# Side-chain preferences at an antibody interface with a DUF1653 protein

The starting design was an antibody Fv modelled against a bacterial DUF1653 domain-containing protein, which it engaged through three loops. All structures and binding effects described here were predicted by computation, and none was measured experimentally.

Target sequence: MSMKTGLYRHYKGKDYFVFQIAHHSETHEPLVVYRCLYGDYSWWVRPMDMFTESVELAGESIARFRFVRELDEQEIRQYAAPAVGDGALE

Starting design: VH: EVQLVQSGAEVKKPGESLKISCKGSGYTFTSYWIGWVRQMPGKGLEWMGIINPGSGGTRYSPSFQGQVTISADKSITTAYLQWSSLKASDTAMYYCARPRHKLGDGIFALWGQGTLVTVSS VL: DIVMTQTPLSSPVTLGQPASISCRSSQSLDTPEPDGHLSWLQQRPGQPPRLLIYEDVLQFSGVPDRFSGSGAGTDFTLKISRVEAEDVGVYYCMQDKEFPLTFGGGTKVEIK

Co-folded model of the target and the binder:
Amino acid sequence: MSMKTGLYRHYKGKDYFVFQIAHHSETHEPLVVYRCLYGDYSWWVRPMDMFTESVELAGESIARFRFVRELDEQEIRQYAAPAVGDGALE
Amino acid sequence: EVQLVQSGAEVKKPGESLKISCKGSGYTFTSYWIGWVRQMPGKGLEWMGIINPGSGGTRYSPSFQGQVTISADKSITTAYLQWSSLKASDTAMYYCARPRHKLGDGIFALWGQGTLVTVSS
Amino acid sequence: DIVMTQTPLSSPVTLGQPASISCRSSQSLDTPEPDGHLSWLQQRPGQPPRLLIYEDVLQFSGVPDRFSGSGAGTDFTLKISRVEAEDVGVYYCMQDKEFPLTFGGGTKVEIK
């Protein structure tokens, strides 16, 4: 039931950094904390079951977010770094 | 087994009040928003507003703000659409709908059968 | 408010032939989060709406493979690869990027 943290790819081709799994303080539902690795590098949260679901595209069942790989400590520091102005990380 | 069942058709006169219902079953009612959609005779779909039954929070289309009240009673898993004073222009089919996902408020995957409201003098 | 404009208004189609319905939004439906915000609904005569496509391109459960969605930004298309008699009805696009949620005006598909 646990989900790996690291680099994920959305079915539309964009990459995301999954930082950790949190829990909703009232419902205890597991929530995925993740970040766009493009654009404004914004952080997002969604239910784990929605993040890990399969979707139907062009008659094919595919992952909404496909696990790409785990990240080492240097990569985690880089992808978790504060955004510096538009379009960049520190 | 997951379904939304709406109350029956209504025939009313202008100025009368009305409260129609949408009962959700087969799922955790408080986990999903419920939206209301109007379809005037021969016309398209219009979003009226939405309610979170867990919190009671509502959002209305500007066209319907102040014209209707959306509410819910979570103890009987029922959402409501209510008018204090009906107009002939309120004659329409009214649908309730539920989003696909718990945190979603837009992708309406589940629909009630509709409630026809006829308002005529 | 985001205005959704559908074309054509009516689409008479020969049984077994393709149909294509366009939906345009008055502003981009894209957000930094990649999931789409455009749904396609079917309303058969005398029935409530039924979800066909969500998030621009994703097929809803139980929907035949002949229905497909495409597009991004402001321009979206629903295609029916081979129209069947049961496909007669009115098709609506709807955006959920921002409140108020808004529908297109509808496209009537009928067999000629």

Residues are numbered sequentially along each chain, without an antibody numbering scheme. Light-chain CDR-L1 lay against target His10, Tyr16 and Trp44, and its acidic side chains paired with target Arg46 and Arg64. Light-chain CDR-L2 covered target Tyr11 and the strand from Val55 to Leu57, while heavy-chain CDR-H3 reached target Pro47, Met50 and Glu53. Each variant was made from the best design so far, termed the template.

## The light-chain acidic residues and the CDR-L2 surface

The first variant changed light-chain aspartate 35 to glutamate and light-chain leucine 58 to methionine. Asp35 had hydrogen-bonded to target His10 and formed salt bridges with Arg46 and Arg64, and Leu58 had rested against target Tyr11, Val55 and Leu57. The pair was expected to reduce affinity. Both new residues kept these partners, although heavy-chain Leu103 lost contact with target Pro47. The longer side chains may have shifted the fit, but neither mutation could be blamed individually.

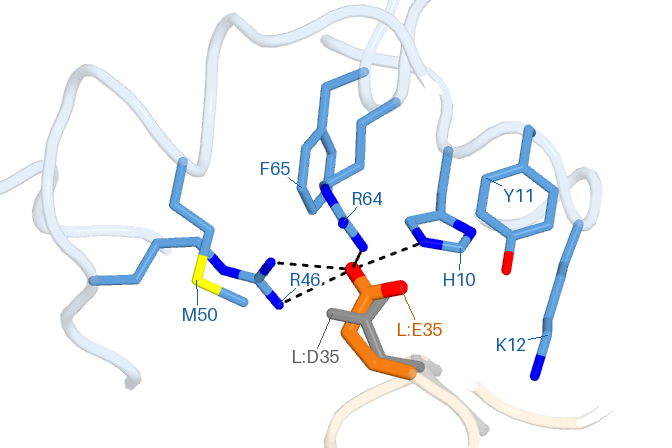
Light-chain aspartate 35 to glutamate, with the old side chain in gray, the new one in orange and target residues, including His10, Arg46 and Arg64, in blue. Dashes in these pictures mark polar contacts in a single prediction; some don't hold up in repeat predictions, and the text doesn't count them.

Mutation of light-chain glutamate 55 to aspartate shortened a side chain that had hydrogen-bonded to target Tyr11 and paired with Arg64. Predicted affinity was essentially unchanged, and the template was retained. Asp55 kept the salt bridge without the hydrogen bond, suggesting that the charge pair was the more important interaction.

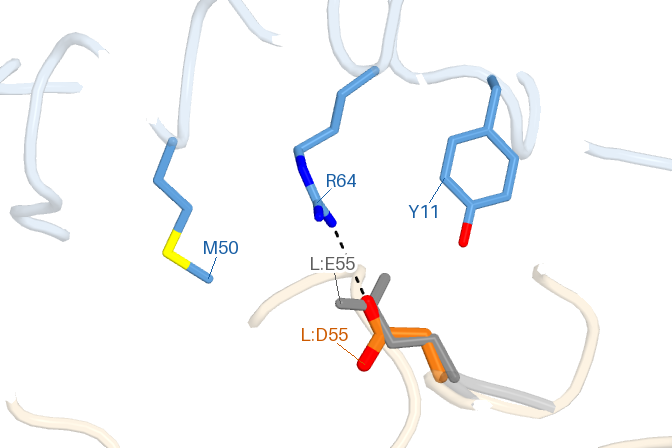
Light-chain glutamate 55 to aspartate, beside target Tyr11, Met50 and Arg64.

The next variant changed light-chain valine 57 to leucine, at a position touching the target's own Leu57. This was expected neither to help nor to hurt, and valine stayed. The larger residue met the same partner, so its extra carbon apparently added little.

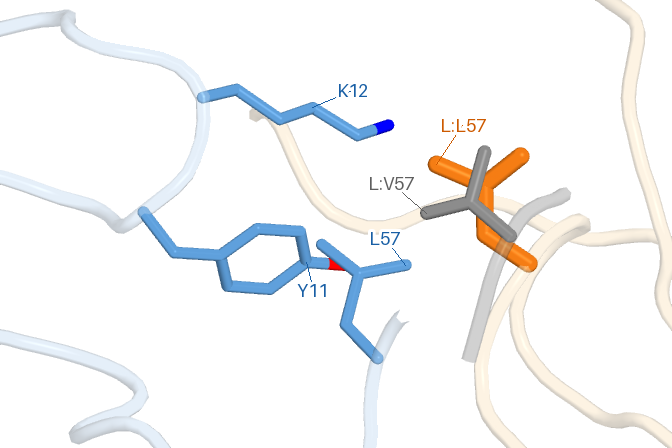
Light-chain valine 57 to leucine, near target Tyr11, Lys12 and Leu57.

Changing light-chain leucine 58 to tryptophan placed a large ring where leucine had met target Tyr11, Val55 and Leu57. A large reduction in affinity was expected. Tryptophan added contacts with target Glu56 and Ile62 and a hydrogen bond to Tyr11. However, light-chain Val57 left target Leu57, and light-chain Gln59 lost its backbone hydrogen bond to target Glu56. The ring probably displaced the loop from the strand, costing more than its own contacts supplied.

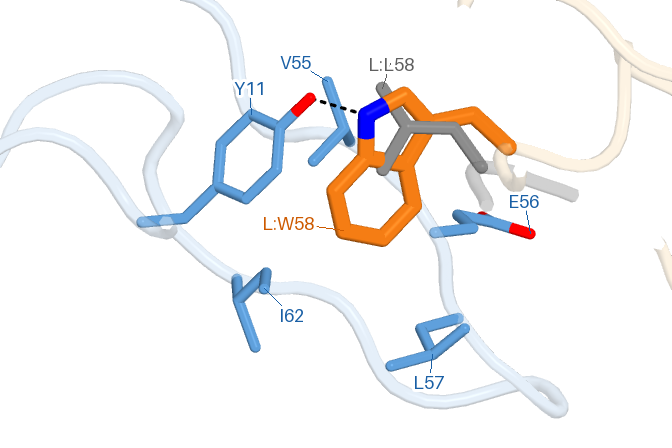
Light-chain leucine 58 to tryptophan, among target Tyr11, Val55, Glu56, Leu57 and Ile62.

## CDR-H3 and the neighbouring strand contact

Heavy-chain histidine 101 to lysine was combined with light-chain leucine 58 to tyrosine. His101 had touched target Met50 and hydrogen-bonded to Glu53, while Leu58 had occupied the hydrophobic patch beside target Tyr11. Together the mutations were expected to hurt binding severely. The complex could not be modelled reliably, leaving no contacts to interpret. Crowding by another aromatic residue at position 58 was plausible, but the lysine may also have contributed.

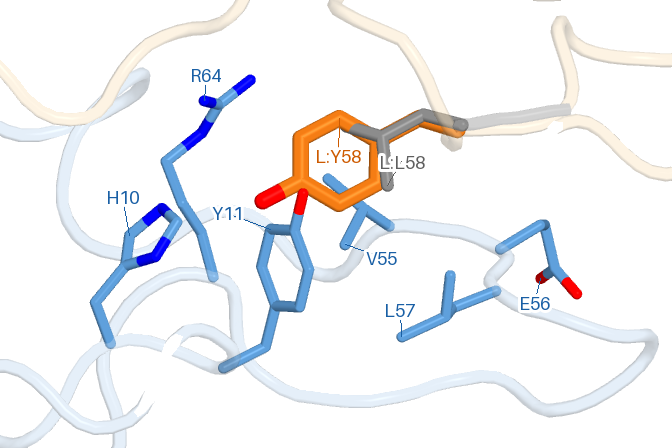
Light-chain leucine 58 to tyrosine, with target Tyr11, Val55, Glu56 and Leu57.

A single mutation, heavy-chain histidine 101 to tyrosine, then altered the same contact with target Met50 and Glu53. It was expected to enhance affinity, and this variant became the template. Tyr101 lay against both residues and hydrogen-bonded to target Glu53 and Arg64, while heavy-chain Arg100 no longer sat close to the like charge of Arg64. The longer reach of the phenol and the reduced repulsion probably both contributed.

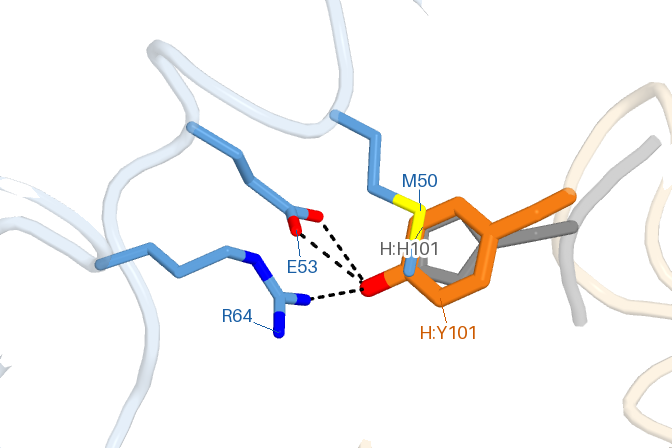
Heavy-chain histidine 101 to tyrosine, beside target Met50, Glu53 and Arg64.

On this template, light-chain glutamine 59 to arginine replaced a residue whose backbone hydrogen-bonded to that of target Glu56. No appreciable change in affinity was predicted, so glutamine was kept. Arg59 preserved the backbone bond and added a salt bridge to Glu56, with mixed gains and losses elsewhere. The new charge pair may have repaid little more than the cost of desolvating and ordering it.

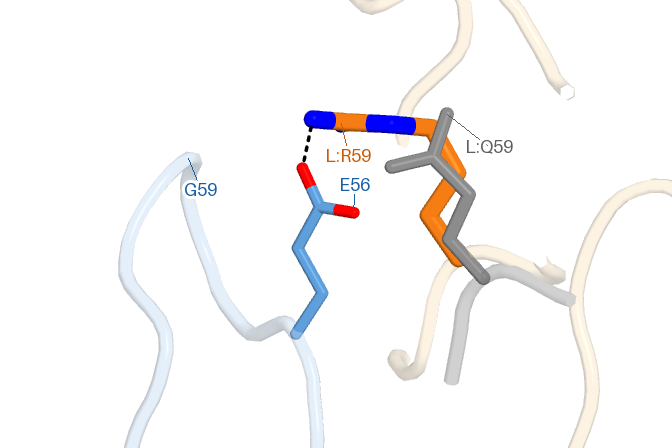
Light-chain glutamine 59 to arginine, near target Glu56 and Gly59.

## The CDR-L1 and CDR-H3 packing surfaces

Light-chain proline 32 to tyrosine altered a residue that had touched target Asp40 and Trp44 and made a backbone hydrogen bond with Tyr38. The mutation was expected to help binding and was carried forward. Tyr32 spread across target Cys36, Tyr38, Gly39 and Asp40, with backbone hydrogen bonds involving Tyr16 and Trp44. Light-chain Gly36 and Glu55 also gained backbone hydrogen bonds with target Tyr11. Broader packing and release of the proline constraint may have seated the loop better, despite some losses elsewhere.

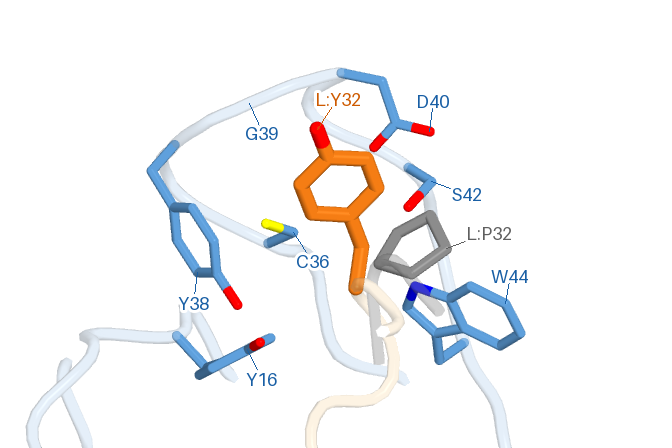
Light-chain proline 32 to tyrosine, among target Tyr16, Cys36, Tyr38, Gly39, Asp40 and Trp44.

Two heavy-chain mutations followed together, arginine 100 to lysine and leucine 103 to valine. Arg100 had formed a salt bridge with target Glu53, whereas Leu103 had no consistent partner in this template. The variant was expected to enhance affinity and became the new template. Lys100 maintained the salt bridge, and Val103 settled against target Pro47 and Met50. That compact hydrophobic contact offered a possible explanation, although the effects of the two mutations were not separated.

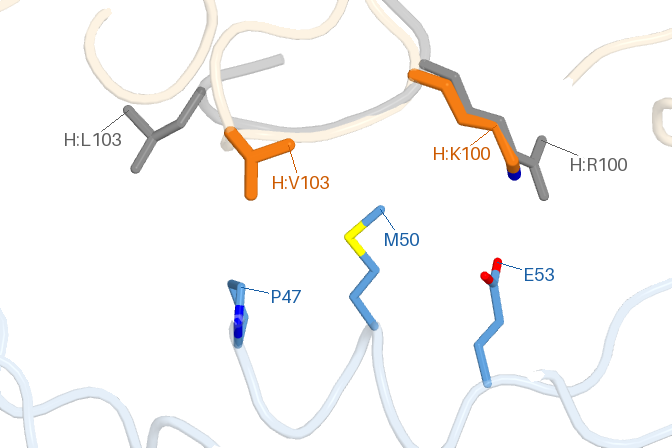
Heavy-chain arginine 100 to lysine and leucine 103 to valine, with target Pro47, Met50 and Glu53.

## Around target Tyr11 and Arg64

Light-chain glycine 36 to tryptophan introduced a side chain where the only contact had been a backbone hydrogen bond with target Tyr11. Affinity was expected to fall. Trp36 reached target Lys12, but its own bond to Tyr11 disappeared, as did the backbone bond between light-chain Glu55 and that residue. The ring probably disturbed the close approach of both loops.

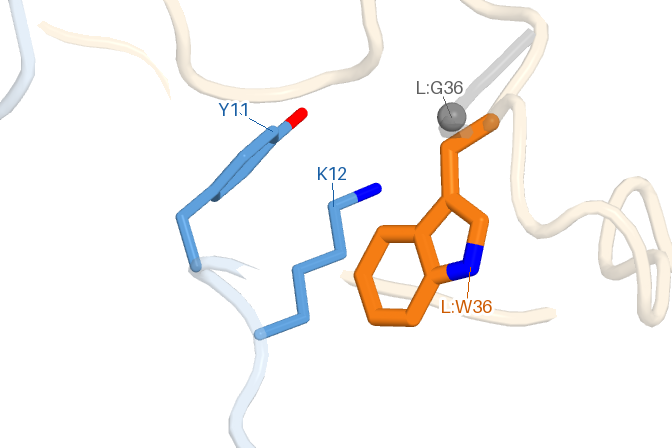
Light-chain glycine 36 to tryptophan, beside target Tyr11 and Lys12.

Light-chain glycine 36 to leucine placed a smaller, aliphatic group at the same contact with target Tyr11. This too was expected to hurt binding. Leu36 likewise exchanged the hydrogen bond for contact with target Lys12, and light-chain Tyr32 and Glu33 lost backbone bonds to the target. Both results suggested that the loop depended on the small size or conformational freedom of glycine.

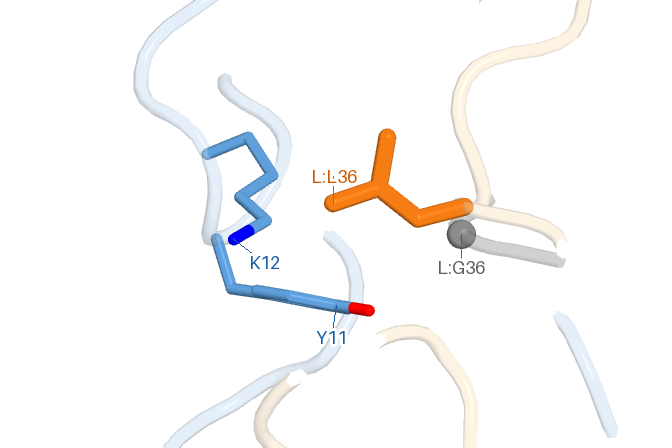
Light-chain glycine 36 to leucine, beside target Tyr11 and Lys12.

Another variant joined the reversion of heavy-chain tyrosine 101 to histidine with light-chain glutamate 55 to isoleucine. Tyr101 had engaged target Met50, Glu53 and Arg64, and Glu55 had bonded to target Tyr11 and Arg64. The combination was expected to reduce affinity greatly, and no dependable binding geometry emerged. Removing two partners of Arg64 at once was a possible cause, but without contacts this remained conjecture.

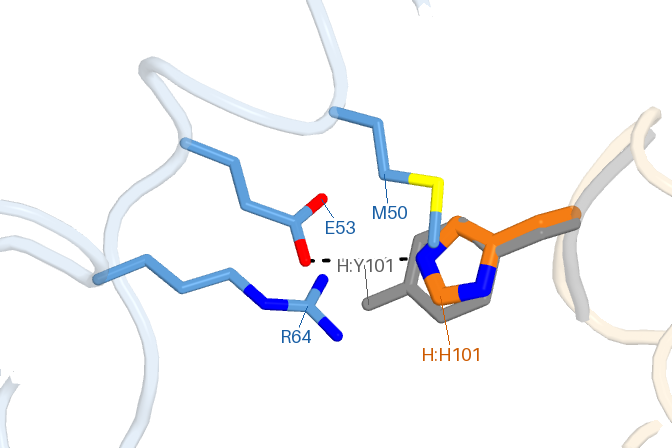
Heavy-chain tyrosine 101 to histidine, with target Met50, Glu53 and Arg64.

## Around target His10, Tyr16 and Arg46

Light-chain aspartate 35 to leucine put a hydrocarbon of similar shape in place of the carboxylate that had linked target His10, Arg46 and Arg64. The change was expected to hurt binding. Leu35 instead lay against target His10, Lys12, Lys14 and Tyr16, with a backbone bond to Lys12. These contacts apparently could not compensate for the lost salt bridges to both arginines.

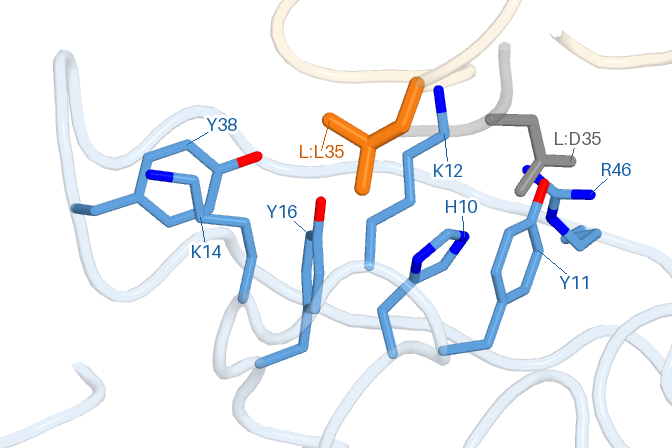
Light-chain aspartate 35 to leucine, among target His10, Lys12, Lys14, Tyr16 and Arg46.

Heavy-chain tyrosine 101 to tryptophan was paired with light-chain proline 34 to tyrosine. Tyr101 had hydrogen-bonded to target Glu53 and Arg64, and Pro34 had nestled against target His10, Tyr16 and Phe65. A steep loss of affinity was expected. Trp101 still touched target Met50 and Glu53 but made neither hydrogen bond. Tyr34 traded target Phe65 for Lys12 and Lys14, and light-chain Glu33 lost its salt bridge to target Arg46. The missing hydroxyl at position 101, a rearranged CDR-L1, or both could have been responsible.

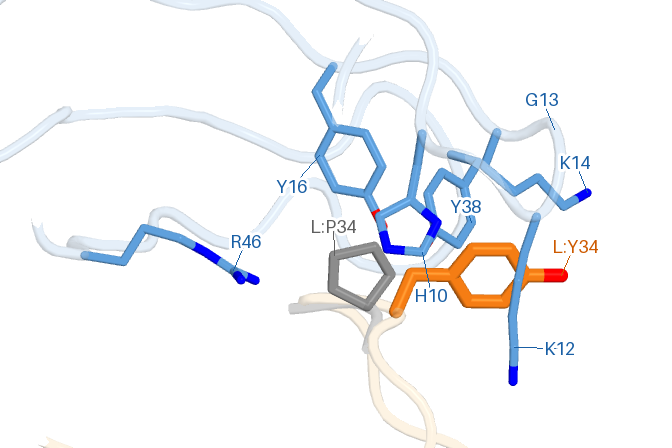
Light-chain proline 34 to tyrosine, near target His10, Lys12, Lys14, Tyr16 and Arg46.

Adjacent light-chain mutations changed tyrosine 32 to leucine and glutamate 33 to histidine. Tyr32 had covered target Cys36, Tyr38 to Asp40 and Trp44, while Glu33 had touched Trp44 and paired with target Arg46. This variant was expected to reduce affinity. Leu32 contacted only Tyr38 and Trp44, and His33 hydrogen-bonded to target Tyr34 and Arg46 without a salt bridge. Heavy-chain Lys100 also parted from target Glu53. Narrower packing and lost charge pairs were likely causes, though the share of each mutation was unknown.

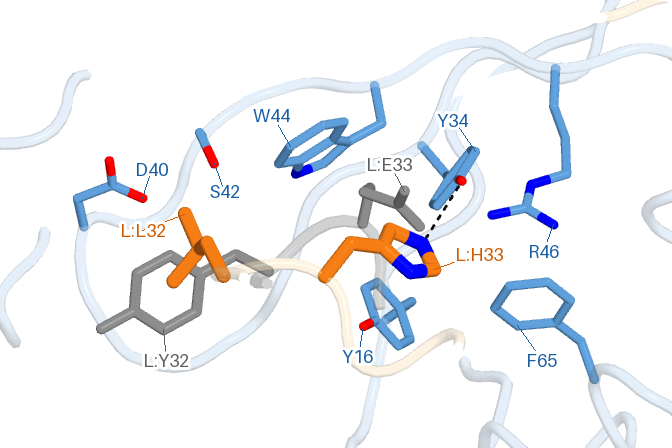
Light-chain tyrosine 32 to leucine and glutamate 33 to histidine, with target Tyr16, Tyr34, Asp40, Trp44 and Arg46.

## The interface as a whole

The best design carried heavy-chain arginine 100 to lysine, histidine 101 to tyrosine and leucine 103 to valine, together with light-chain proline 32 to tyrosine. These mutations were expected to enhance affinity greatly over the starting design, and the interface was modelled with confidence.

Best design: VH: EVQLVQSGAEVKKPGESLKISCKGSGYTFTSYWIGWVRQMPGKGLEWMGIINPGSGGTRYSPSFQGQVTISADKSITTAYLQWSSLKASDTAMYYCARPKYKVGDGIFALWGQGTLVTVSS VL: DIVMTQTPLSSPVTLGQPASISCRSSQSLDTYEPDGHLSWLQQRPGQPPRLLIYEDVLQFSGVPDRFSGSGAGTDFTLKISRVEAEDVGVYYCMQDKEFPLTFGGGTKVEIK

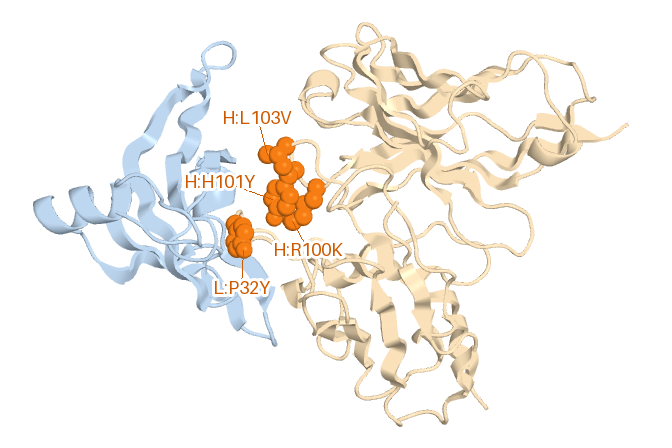
The whole final complex, with the target in pale blue, the binder in pale orange and side chains that differ from the starting design as orange spheres.

Overall, the predictions favored acidic residues at light-chain positions 33, 35 and 55, facing target Arg46 and Arg64, with either aspartate or glutamate serving at position 55. They also favored tyrosine at two sites: light-chain position 32, where it covered the target loop around Tyr38, and heavy-chain position 101, where it combined packing against target Met50 with hydrogen bonds to Glu53 and Arg64. Heavy-chain Lys100 and Val103 were preferred as a pair.

Elsewhere the predictions favored retaining light-chain Gly36 and Leu58 and, less certainly, Pro34, while larger residues at light-chain positions 57 and 59 offered no gain. The changes to avoid were added bulk at light-chain positions 36 and 58 and removal of the carboxylates facing the target arginines. At these sites, extra packing did not make up for the hydrogen bonds and salt bridges it displaced.